Q: The target is the S1 motif domain of translation initiation factor 2 subunit alpha from Aeropyrum pernix: GEIVVGTVQEVHDYGAYLILDEYGGVRAFLPWSEIASRAVRNIHAVLKPRQKVVVKVIRVYKKRGQVDVSLK

The starting nanobody, numbered sequentially like the target, is: EVQLVESGGGLVQPGGSLRLSCAASGRTSSIDNVGWFRQAPGQEREFVALIRWDDGRTDYSDSAKGRFTISRDNAKNTVYLQMNSLKPEDTGVYFCAAIIWDRTPKPYWGQGTQVTVSS

Predicted starting complex, target first:
């Protein structure tokens, strides 16, 4: 549930890869289903590489040092 | 360092079903996500379904949702795509990709398996 700032690394049709600005650059994956809330049909129109976005941490994968995040 | 082999493609009539398999070998413990993608002639490769390697959470494209199911057999390092209610529009080469994220996400692609939906 933590709210953090991430920097978009790559944007794909299935989701986006971010680096969280805090915590030494934690890798974060933003799944497709966690982006759209108002009929977003083109993820590339909403997110761009190097963009800073506010996201919510929804799952932690400690053994990989990764998290999943949401724009919800 | 990760090798993927797709299988299970074929010719099927509209309304039919197929189950595709994607067998992973090599450094499979490093995989973050596995996805299925498809490409019709003259079209860009498009996302179909994704599965999170660690916990099996899934996500689907709009065209696949409700008809296709991605799953994983952890014991065999194999990911499946169960495709139901197939339509001619589903015709194409289906690829699996394992995505490993060290510094940047890097996809490892299989060779693809042909799915043809036709009377």
């Amino acid at each position: 549930g933590e709210i953090v700032v991430g920097t978009v690394q790559e944007v794909h049709d299935y989701g986006a890869y971010l680096i969280l600005d805090e915590y030494g650059g934690v890798r974060a994956f933003l799944p497709w289903s966690e982006i759209a809330s108002r009929a977003v049909r083109n993820i590339h129109a909403v997110l761009k590489p190097r963009q800073k976005v506010v996201v919510k941490v929804i799952r932690v994968y400690k053994k990989r040092g990764q998290v999943d995040v949401s724009l919800k | 360092e990760v090798q993927l082999v797709e299988s299970g493609g074929g010719l099927v009539q509209p309304g039919g079903s197929l189950r595709l398999s994607c067998a992973a070998s090599g450094r499979t413990s490093s995989i973050d996500n596995v996805g299925w993608f498809r490409q019709a002639p003259g079209q860009e490769r498009e996302f179909v379904a994704l599965i999170r390697w660690d916990d099996g959470r899934t996500d689907y494209s709009d065209s696949a949702k409700g008809r296709f199911t991605i799953s994983r057999d952890n014991a065999k390092n194999t990911v499946y795509l169960q495709m139901n209610s197939l339509k001619p529009e589903d015709t194409g080469v289906y690829f699996c990709a394992a995505i490993i994220w060290d510094r940047t996400p890097k996809p490892y692609w299989g060779q693809g398996t042909q799915v043809t939906v036709s009377s």

A: All structures and binding effects here are computed estimates that only experiments could confirm.

Q: Do S to G at position 29 and N to D at position 33 improve the nanobody's binding?

A: No, predicted binding is far worse, so the start remains the reference. In CDR1, S29 hydrogen-bonds through its backbone to target R64, and N33 grazes target Y17 and F29. The variant has no reliable pose; glycine may loosen the loop, and aspartate may sit poorly beside aromatic rings.

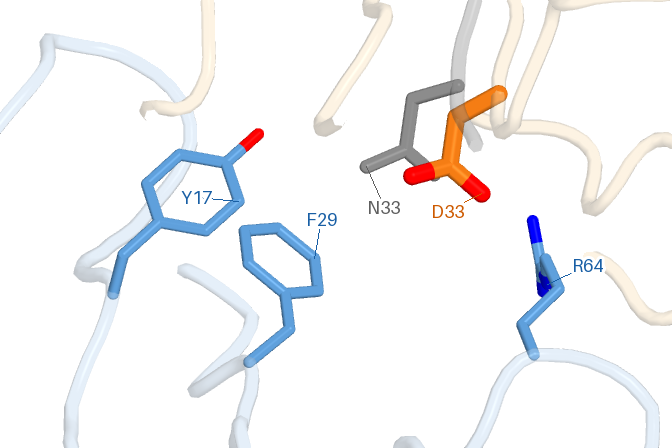
N to D at position 33 near target Y17, F29 and R64, with old side chains gray, new ones orange and the target blue. These views use one predicted model apiece and draw its polar contacts as dashes; only those that persist from model to model count as bonds in the text.

Q: Which way does affinity shift with S to I at position 29, I to T at 31 and T to S at 104?

A: Sharply downward, by prediction. Binder S29 and I31 meet target R64 through their backbones, while T104 brushes target Q9 and E10. Backbone bonds could survive substitution, so these contacts don't explain why no clear pose emerges.

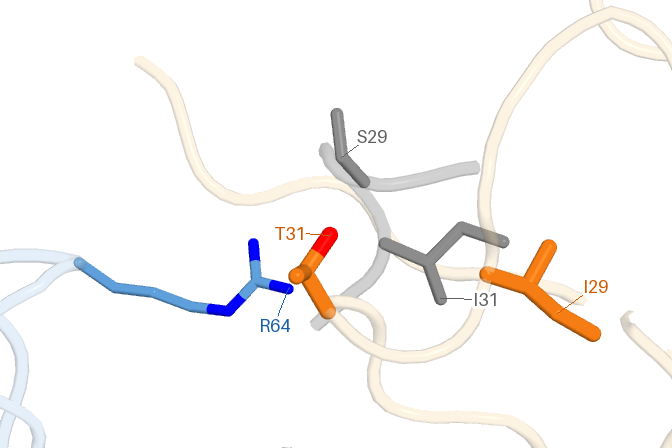
The substitutions at 29 and 31 by target R64, overlaid on the reference pose.

Q: Do I to K at position 31, D to N at 55 and I to L at 99 cost any binding?

A: Yes, a large loss is predicted, with placement uncertain. Binder D55 hydrogen-bonds to target Y61, and I99 rests on target Y17. Lysine at 31 brings positive charge near target R64, which may repel it.

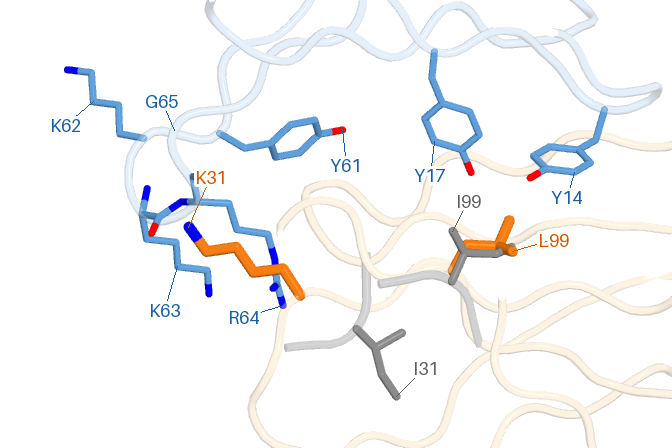
The substitutions at 31 and 99 near target Y17 and R64, overlaid on the reference pose.

Q: With D to E at position 32 and R to S at 52, does the nanobody hold on more tightly?

A: Seemingly not; its modelled grip loosens greatly, leaving no dependable pose. Binder D32 forms a salt bridge with target R64, R52 lies against target Y61, and both hydrogen-bond to target Q66. Glutamate may overreach, while serine probably falls short.

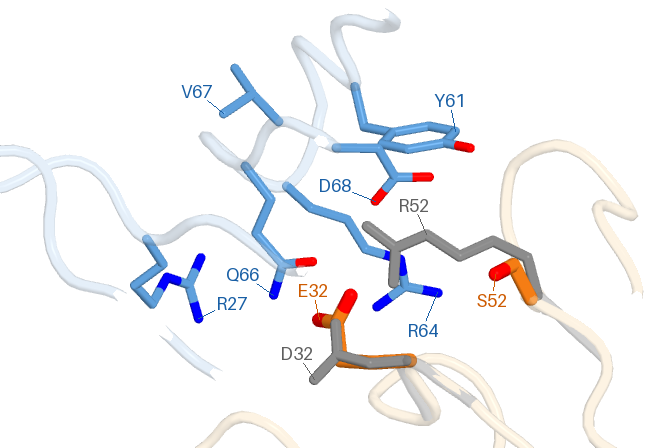
The substitutions at 32 and 52 near target Y61, R64 and Q66, overlaid on the reference pose.

Q: Is binding gained or reduced with S to I at position 29 and R to Y at 57?

A: Greatly reduced, the predictions say. Tyrosine removes the like-charge pairing of binder R57 with target R59, yet no convincing pose results. Isoleucine at 29 appears in a second losing variant, though never alone.

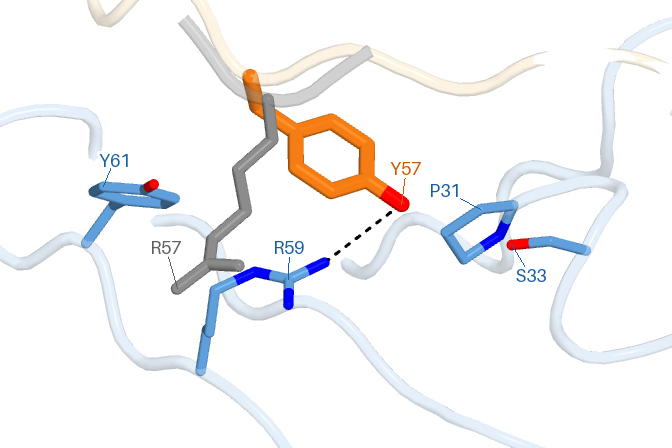
R to Y at position 57 near target R59 and Y61.

Q: Do W to I at position 101 and D to Q at 102 make it bind better?

A: No, computed binding falls steeply and the pose is unresolved. In CDR3, W101 covers target Q9, Y17, R27 and A28 and hydrogen-bonds to Q9, whereas D102 only skims target R27. Isoleucine lacks the broad ring and its NH donor, plausibly the bigger loss.

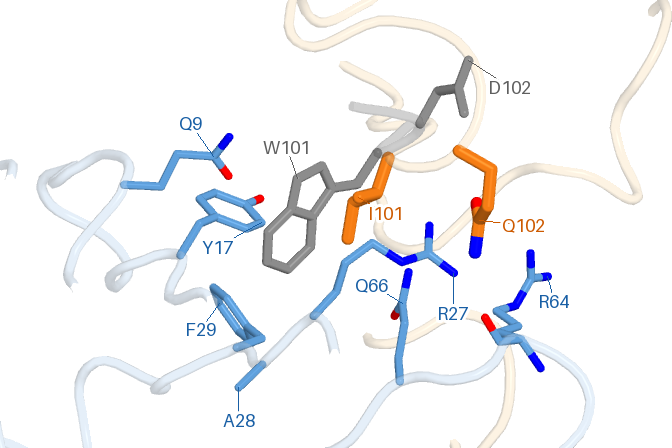
The substitutions at 101 and 102 near target Q9, Y17 and R27, overlaid on the reference pose.

Q: Predict the shift in affinity for L to V at position 50 with D to E at 59.

A: Downward; affinity likely drops. The shorter V50 keeps target Y14 but loses F29. Binder E59 still bonds to target S33 and touches P31, but gives up aspartate's bonds to the W32 and S33 backbone, perhaps through its extra length.

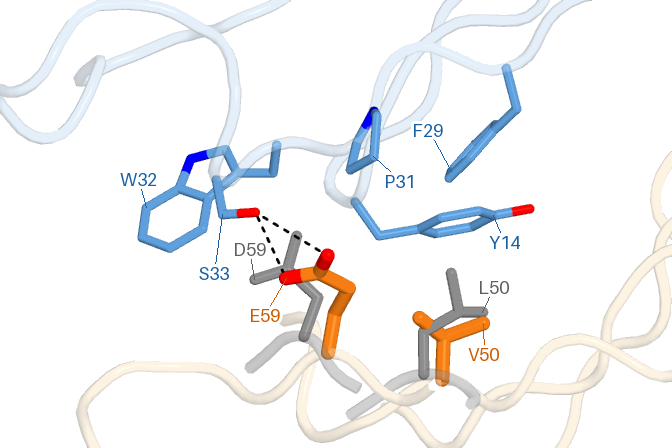
The substitutions at 50 and 59 near target Y14, F29, W32 and S33.

Q: Is there a cost to D to T at position 32, D to T at 55 and P to Y at 105?

A: Yes, a heavy predicted cost, with no trustworthy pose. Threonine cannot reproduce binder D32's salt bridge to target R64, and tyrosine may crowd the spot where P105 meets target E10 and Y17.

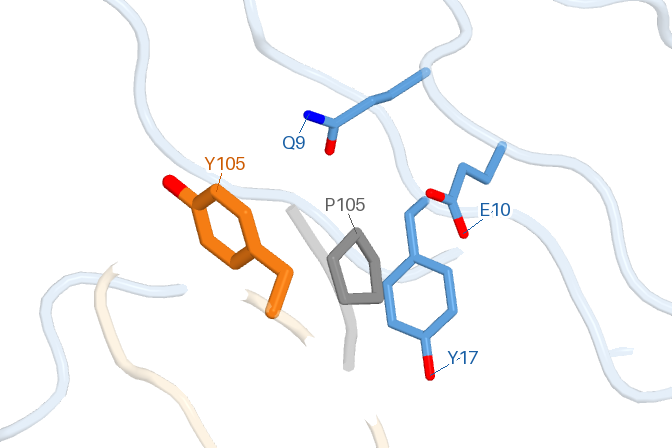
P to Y at position 105 near target Q9, E10 and Y17, overlaid on the reference pose.

Q: Does D to T at position 32, with N to W at 33 and P to Y at 105, tighten the grip?

A: Seemingly not; the predicted grip is far weaker and the pose again uncertain. Restoring binder D55 brings no rescue, though the bulky W33 beside target Y17 and F29 may add trouble of its own.

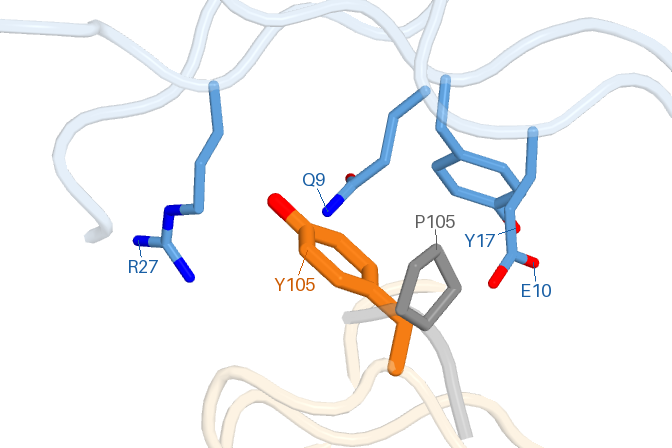
P to Y at position 105 near target E10, Y17 and R27, overlaid on the reference pose.

Q: Is binding gained or reduced with R to W at position 57, D to F at 59 and P to F at 105?

A: Much reduced in the prediction, which settles on no pose. Phenylalanine cannot make binder D59's hydrogen bonds to target W32 and S33, and 105 again carries a large ring.

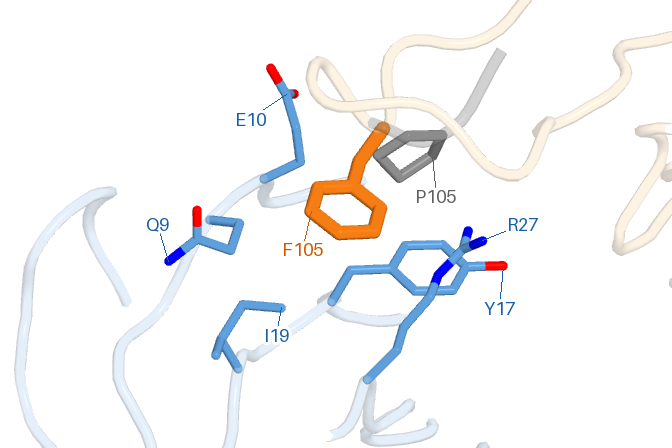
P to F at position 105 near target Q9, E10 and Y17.

Q: Does binding improve with D to M at position 55, R to K at 57 and R to L at 103?

A: No, it is expected to be far worse, without a credible pose. Methionine gives up binder D55's bond to target Y61, lysine stays positive beside target R59, and R103's bond to target Q9 uses its backbone. None clearly explains the loss.

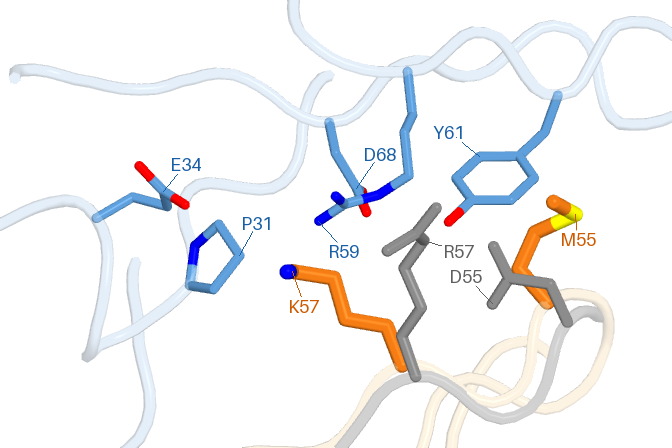
The substitutions at 55 and 57 near target R59 and Y61, overlaid on the reference pose.

Q: Which way does affinity move with N to M at position 33 and P to V at 105?

A: Upward; predicted affinity rises, and this becomes the reference. Binder M33 settles against target F29, where a flexible nonpolar chain plausibly suits the ring, while V105 makes no lasting contact. Binder R103 gains a salt bridge to target E10 and W101 reaches target R64 and Q66, although CDR1 loses several bonds to R64. Neither substitution can take sole credit.

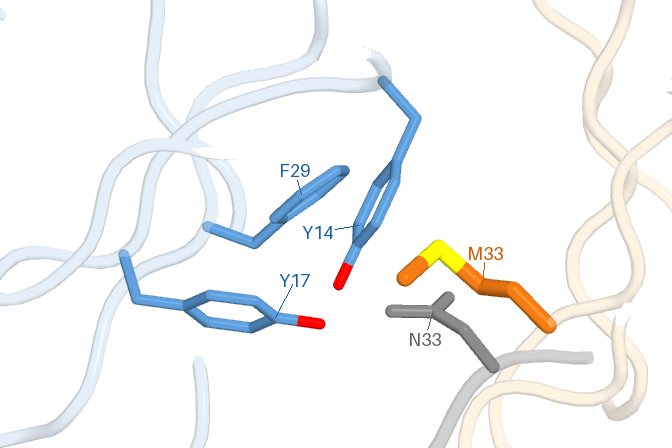
N to M at position 33 near target Y14, Y17 and F29.

Q: Do D to G at position 55 and D to S at 59 cost anything?

A: Yes, modelled binding drops. Binder G55 loses touch with target Y61. Serine at 59 keeps bonds to target S33 but not to the W32 backbone, suggesting that aspartate spans this site better.

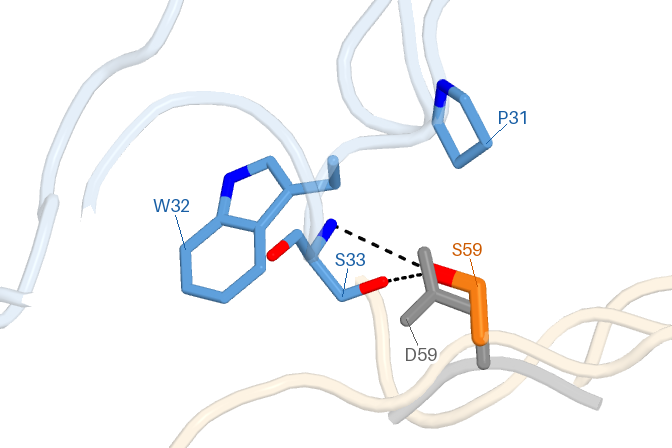
D to S at position 59 near target P31, W32 and S33.

Q: Does the variant with M to I at position 33 and R to W at 57 hold more tightly?

A: Seemingly not; its predicted grip stays similar, and the reference stands. Binder I33 loses target F29, while W57 lies on target P31 and R59 without repulsion. The two effects may cancel.

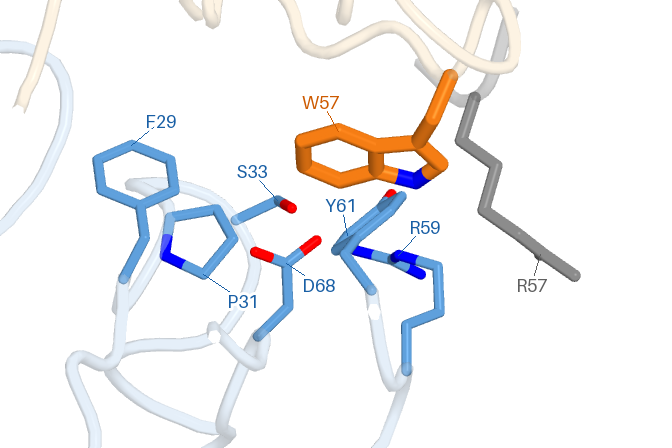
R to W at position 57 near target P31 and R59.

Q: Is binding gained or reduced with R to S at position 52 and R to Q at 103?

A: Sharply reduced, by prediction. In the reference, binder R52 pairs with target D68 and R103 with target E10. The neutral replacements lose both salt bridges, along with packing on target Y61 and Y17.

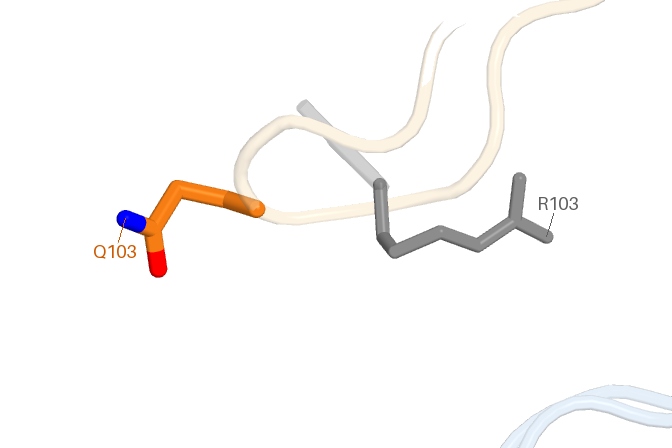
R to Q at position 103, with the reference overlaid on the new pose and no target residue close enough to draw.

Q: Do D to F at position 55 and P to K at 107 improve binding?

A: Yes, computed binding goes up, making this the reference. Binder K107 hydrogen-bonds to target H12 and lies along Y14, where proline had no stable contact. Binder F55 loses aspartate's hold on target Y61, but I31 and D32 regain target R64. The gain may come from either substitution.

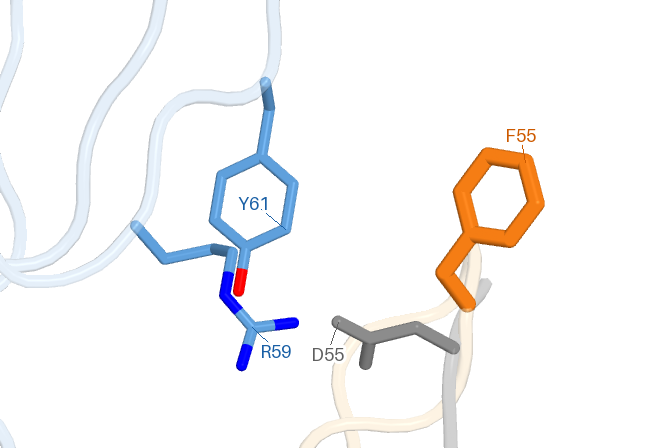
D to F at position 55 near target R59 and Y61.

Q: Predict the shift for I to R at position 100, V to I at 105 and K to L at 107.

A: Upward; affinity likely rises, and all three are kept. In the reference, V105 has come to touch target E10, H12 and Y17; isoleucine covers Q9, E10 and Y17. Binder L107 gives up the bond to target H12, and position 100 has no persistent contact either way. Binder F47 and D62 pick up target W32, but the contacts only partly explain the gain.

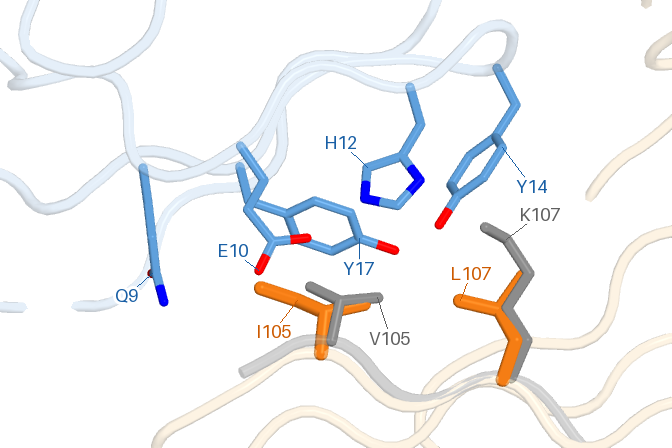
The substitutions at 105 and 107 near target Q9, E10, H12, Y14 and Y17.

Q: Which design is best overall?

A: That one, with M33, F55, R100, I105 and L107. It is predicted to bind far better than the start, in a well-defined pose: EVQLVESGGGLVQPGGSLRLSCAASGRTSSIDMVGWFRQAPGQEREFVALIRWDFGRTDYSDSAKGRFTISRDNAKNTVYLQMNSLKPEDTGVYFCAAIRWDRTIKLYWGQGTQVTVSS

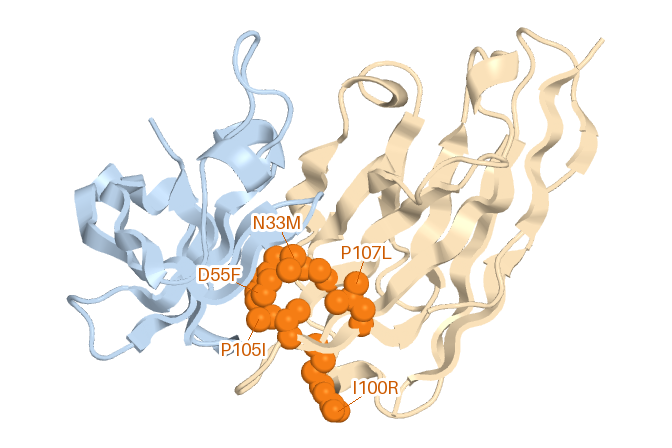
The final complex, with the target pale blue, the binder pale orange and side chains that differ from the start as orange spheres.

Q: What does this target want from a binder?

A: The predictions favor nonpolar cover for the target's aromatic residues: binder F37, F47, L50 and I99 on Y14, M33 on Y17 and F29, W101 and I105 on Y17, and F55, which ends up against Y61. They also favor matched polar partners: binder D32 and D54 for target R64, R52 and R57 for target D68, and D59 for the target's W32 and S33 backbone.

Variants that replace binder S29, I31, D32, R52, D59, W101 or R103, or put an aromatic ring at 105, all fare worse in the predictions. Those substitutions always come with others, so each is a caution rather than an established cause.